Client: The target is a bacterial type II toxin-antitoxin system RelE/ParE family toxin.

Target sequence: MYKIKILSRAIDSITSIVDYIAKDNLFYANQVQDYIYKSIRLLEEYPFIGPELDKKYRSIVESKYKFKIVYRISGKTVFIVGIYREQKSWK

Starting antibody Fv: VH: DVQLVESGGGLVQPGGSRKLSCAASGFTFSKYDMHWVRQAPEKGLEWVAYIGDKGIQIYYADTVKGRFTISRDNPKNTLFLQMTSLRSEDTAMYYCARQINSPDKGQGALDVWGAGTTVTVSS VL: DIQLTQSPASLAVSLGQRVTISCRASESVSDSSHSFMQWYQQKPGQPPKLLIYAASNRYSGVPARFSGSGSGTDFSLNIHPVEEDDIAMYFCQQTLKIPLTFGGGTKLEIK

Consultant: All structures and outcomes here are computed, with each verdict resting on a predicted interface score rather than an assay.

Client: Numbering each chain sequentially, with H: for heavy and L: for light, what do L:F36V and L:L100G do?

Consultant: Predicted binding is weaker. Both shrink hydrophobic side chains, in CDR-L1 and CDR-L3. Neither this design nor the start docks reliably, so contacts cannot explain the loss. The start remains the parent sequence.

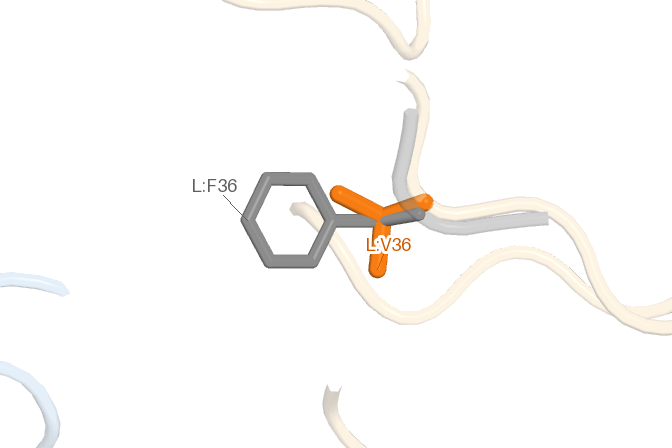
L:F36V, with the old side chain in gray overlaid on the new pose in orange; target residues, blue in close-ups, are too distant to appear. Here and below, any dashes link polar atoms that lie close in one sampled model; the text goes by what most predictions agree on, which may be fewer bonds.

Client: What about H:I56L with H:D104G?

Consultant: The pair is predicted to be tolerated, with little change. Reshaping a CDR-H2 side chain and removing a CDR-H3 charge leave the placement uncertain, and neither mutation is kept.

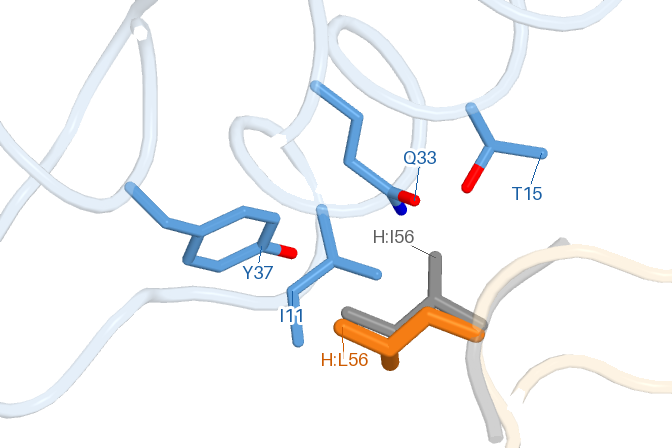
H:I56L with target I11, T15, Q33 and Y37.

Client: And H:D33N alone?

Consultant: That brings a large predicted gain. The antibody now takes a defined position, with H:N33 in CDR-H1 hydrogen bonding to target N30. Asparagine keeps aspartate's size but drops the charge and adds a hydrogen bond donor, which probably suits the target's neutral amide. This becomes the parent sequence.

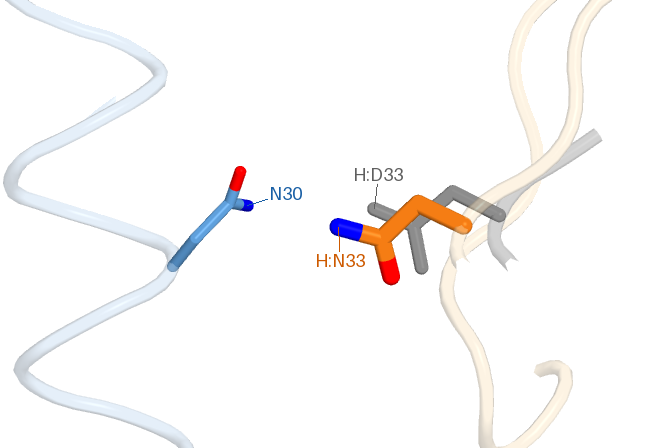
H:D33N beside target N30.

Client: How do H:Y59F and L:F36I fare?

Consultant: Computed binding goes down sharply, and both are discarded. In the parent sequence, H:Y59 hydrogen bonds to target D19 and rests against D19 and A22, while L:F36 lies against target F27. With that hydroxyl and the light-chain ring removed, reliable docking disappears. Either mutation could be responsible.

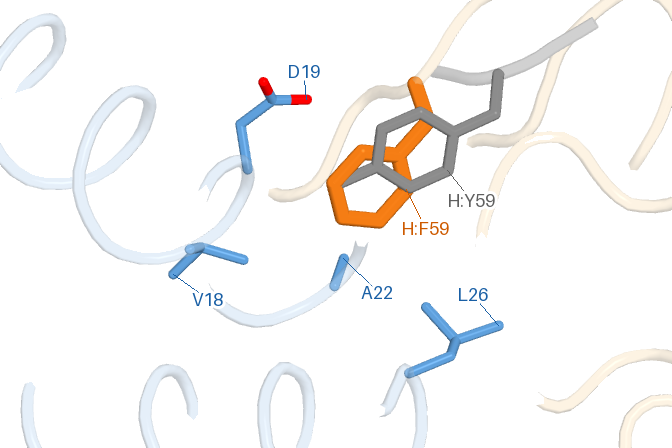
H:Y59F with target V18, D19, A22 and L26.

Client: What happens with H:N101Y, H:Q107Y, H:G108I and H:L110M, all in CDR-H3?

Consultant: Predicted binding is stronger, and all four carry forward. H:N101 has no stable contact, whereas H:Y101 packs against target F27, N30 and Q31 and hydrogen bonds to the Q31 backbone. H:G108 only grazes target F27, but H:I108 covers L26, F27 and N30. H:107 still just brushes target F27, and H:110 still has no steady partner. Burying this partly hydrophobic patch plausibly outweighs a lost hydrogen bond from H:Y50 to target N30, though no mutation is isolated.

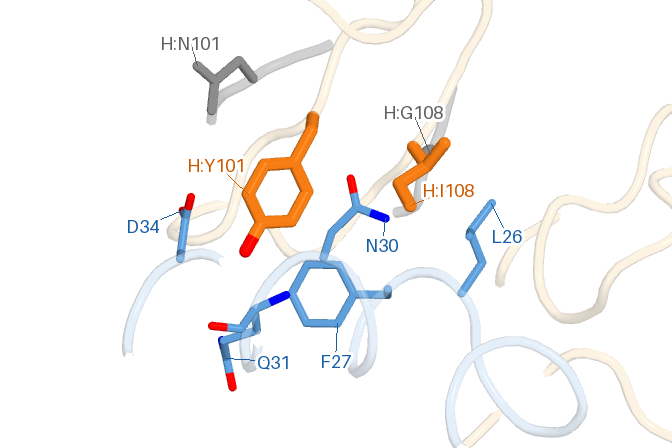
H:N101Y and H:G108I with target L26, F27, N30, Q31 and D34.

Client: What does H:I108R do?

Consultant: It is predicted to be severely damaging. The isoleucine's packing against target L26, F27 and N30 gives way to an uncertain placement. A long, charged side chain probably fits poorly against leucine and phenylalanine. H:I108 stays.

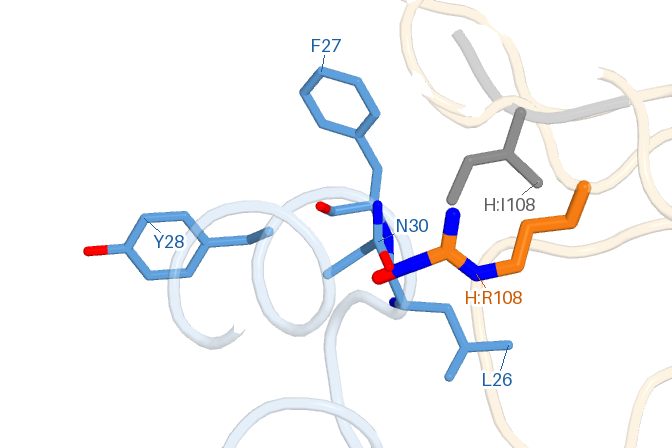
H:I108R with target L26, F27, Y28 and N30.

Client: And H:Q99L with H:P103V?

Consultant: Computed binding is about level, so the parent sequence stands. H:V103 packs against target Q31, which the proline only skims, but leucine cannot make H:Q99's hydrogen bond to target N30. Bonds from H:N33 to target N30 and H:Q57 to target Q33 also go, as does a close approach between positive H:K54 and target R41. These changes may cancel out.

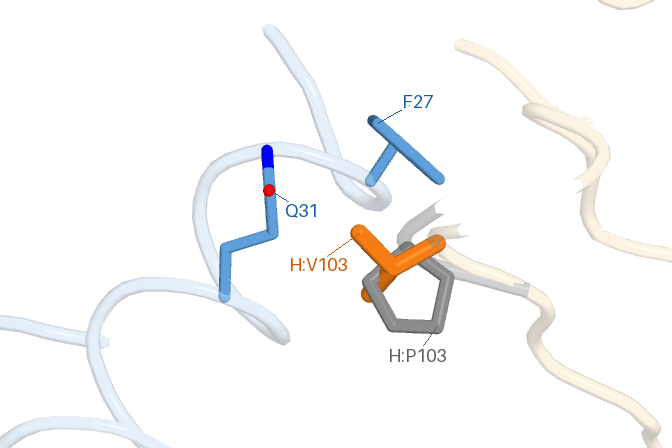
H:P103V near target F27 and Q31.

Client: How about H:K54R and H:Q99M?

Consultant: This design is superior by the score and becomes the parent sequence. Like the lysine, H:R54 lies against target Y37, near positive R41. H:M99 trades the hydrogen bond to target N30 for a faint touch, while L:K97 gains packing against target K23. That addition may help, but the mutated residues' own contacts do not explain the gain.

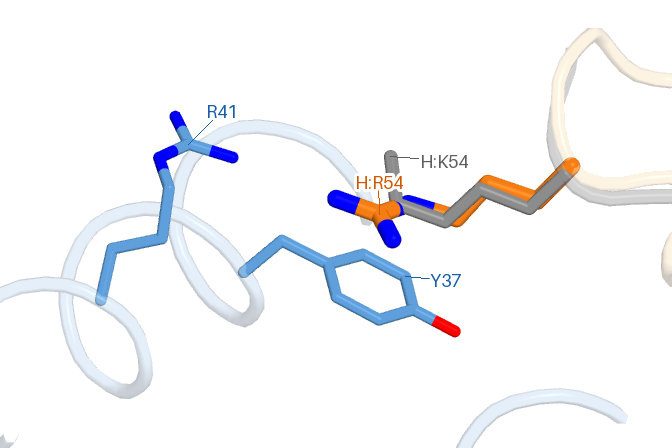
H:K54R with target Y37 and R41.

Client: What follows from H:Y59F, H:Y101L, H:Y107R and L:D31E together?

Consultant: A large predicted loss, so none is kept. The mutations alter the groups that hydrogen bond from H:Y59 to target D19, H:Y101 to the target Q31 backbone and L:D31 to target N25, and put a charge near target F27. The design has no dependable placement, and the blame cannot be divided.

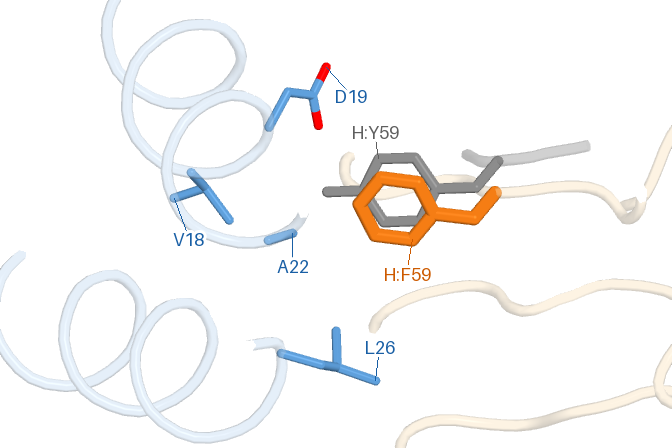
H:Y59F alongside target V18, D19, A22 and L26.

Client: And H:Y59H by itself?

Consultant: Predicted binding is much weaker, and H:Y59 stays. Histidine keeps the hydrogen bond and packing with target D19 but loses the packing on A22. Elsewhere, H:Y50 and H:Y101 stop packing against target L26 and Q31, respectively, and L:D31 loses its bond to target N25, although L:I98 gains a backbone bond to target A22. The larger tyrosine ring may help seat the whole interface.

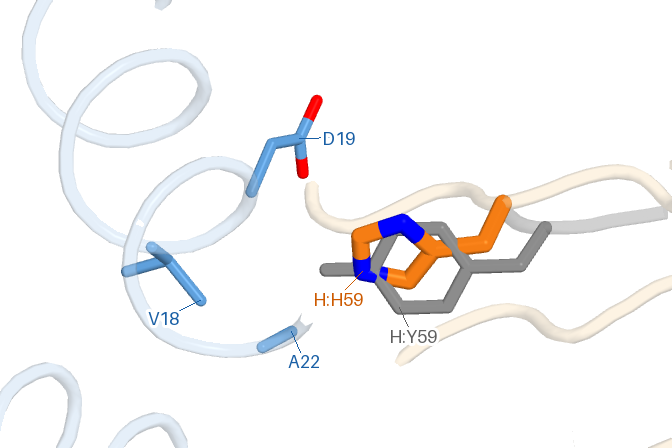
H:Y59H with target V18, D19 and A22.

Client: What is the effect of H:I56Y?

Consultant: Computed binding goes up, and the mutation joins the parent sequence. Both side chains pack against target I11. The broad ring may cover that hydrophobic helix residue better, but no new partner accounts for the gain.

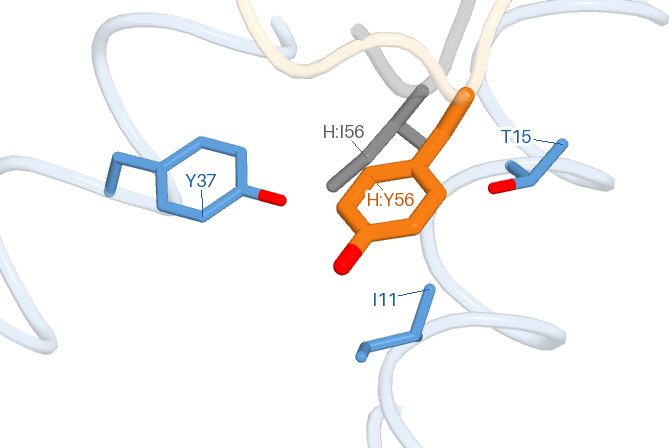
H:I56Y with target I11, T15 and Y37.

Client: How does a design with H:R54Y, H:M99L, H:I108L and L:S33G compare?

Consultant: It is far inferior by the score and is set aside. H:Y54 keeps target Y37, adds Q33 and removes the like-charge pairing with R41, while H:D53 gains a hydrogen bond to target Q33. H:L108 still covers target L26 and F27, H:L99 loses only a faint touch on target N30, and L:33 has no stable contact either way. These contacts leave the drop unexplained.

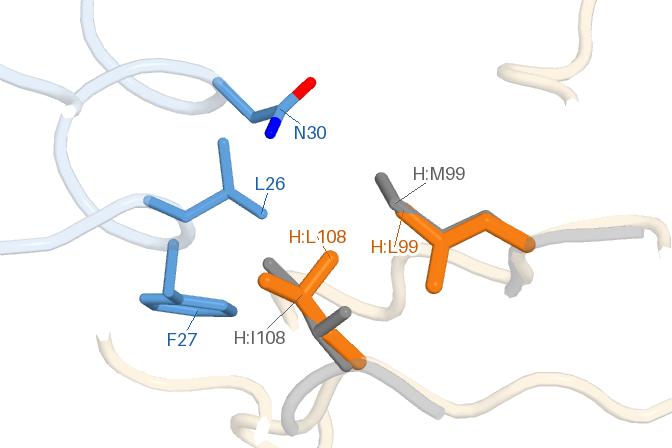
H:I108L and H:M99L with target L26, F27 and N30.

Client: What about H:Q57K and H:Y107D?

Consultant: Together they are predicted to be highly damaging, leaving the parent sequence unchanged. There, H:Q57 packs against target V18 and hydrogen bonds to Q33, and H:Y107 brushes target F27. The mutant no longer docks reliably. Either new charge may be unwelcome beside these hydrophobic residues.

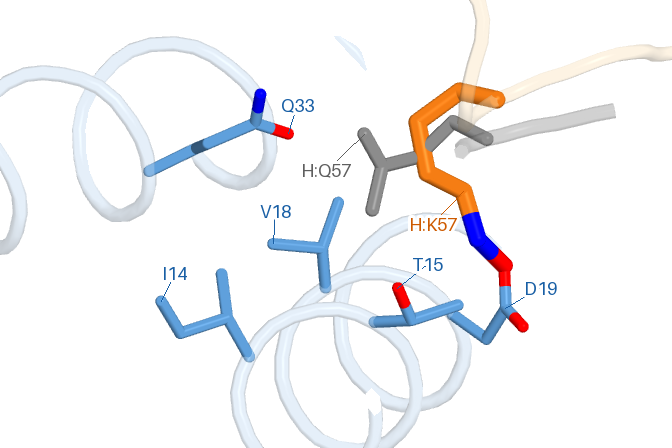
H:Q57K with target I14, T15, V18, D19 and Q33.

Client: And H:Y59F, H:Y101W, L:F36L and L:T95L?

Consultant: The result is a predicted loss, and none carries forward. H:W101 reaches target D34 and bonds to the backbone of F27 instead of Q31. H:F59 keeps its packing but cannot hydrogen bond to target D19. L:L36 only grazes target N25 and F27, though L:H34 now packs against that ring, and L:95 still skims target L26. The H:N33 bond to target N30 and L:I98 packing on target L26 vanish. Together, the losses seem to outweigh the additions.

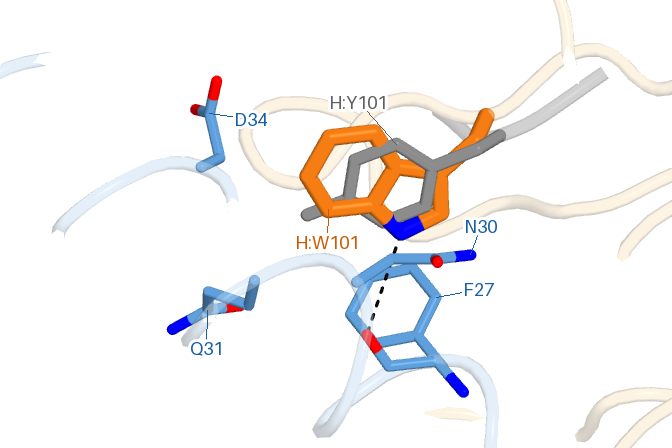
H:Y101W with target F27, N30, Q31 and D34.

Client: What do the reversions H:R54K and H:Y56I do?

Consultant: Computed binding goes down, so the parent sequence holds. H:K54 still meets target Y37, but H:I56 only skims target I11, T15 and Y37, whereas the tyrosine packs against I11. A new hydrogen bond from H:Y101 to target D34 does not compensate. Looser packing at H:56 is a plausible cause, consistent with the H:I56Y result.

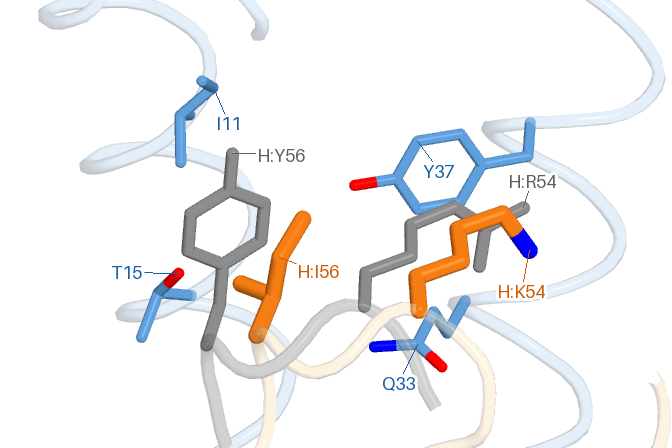
H:R54K and H:Y56I with target I11, T15, Q33 and Y37.

Client: Which design is best overall?

Consultant: The one carrying H:D33N, H:K54R, H:I56Y, H:Q99M, H:N101Y, H:Q107Y, H:G108I and H:L110M, with the light chain unchanged. Its interface is confidently modelled, and its predicted binding is far stronger than the start's.

Final sequence: VH: DVQLVESGGGLVQPGGSRKLSCAASGFTFSKYNMHWVRQAPEKGLEWVAYIGDRGYQIYYADTVKGRFTISRDNPKNTLFLQMTSLRSEDTAMYYCARMIYSPDKGYIAMDVWGAGTTVTVSS VL: DIQLTQSPASLAVSLGQRVTISCRASESVSDSSHSFMQWYQQKPGQPPKLLIYAASNRYSGVPARFSGSGSGTDFSLNIHPVEEDDIAMYFCQQTLKIPLTFGGGTKLEIK

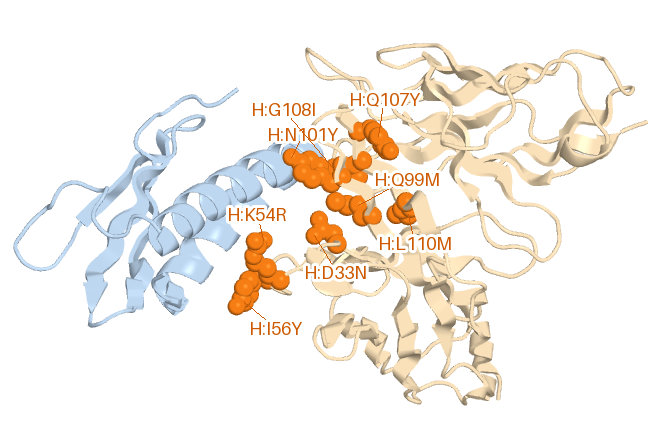
The final complex, with the target pale blue, the binder pale orange and side chains that differ from the start as orange spheres.

Client: What does this target want from a binder?

Consultant: The predictions favor hydrophobic cover for target L26 and F27, supplied by H:I108, H:Y101, H:Y50, L:F36 and L:I98, and a neutral amide at H:33 facing target N30. In CDR-H2, they favor tyrosine at H:56 against target I11 and at H:59 against target D19 and A22. H:Q57 bridges target V18 and Q33, and H:R54 rests on target Y37, while L:D31, L:L96 and L:K97 hold the target's K23 to L26 stretch.

Single mutations argue against aspartate at H:33, arginine at H:108 and histidine at H:59. Phenylalanine at H:59, smaller aliphatic residues at L:36 and charges at H:57 or H:107 also accompany predicted losses, but only in combinations, so those warnings are less certain.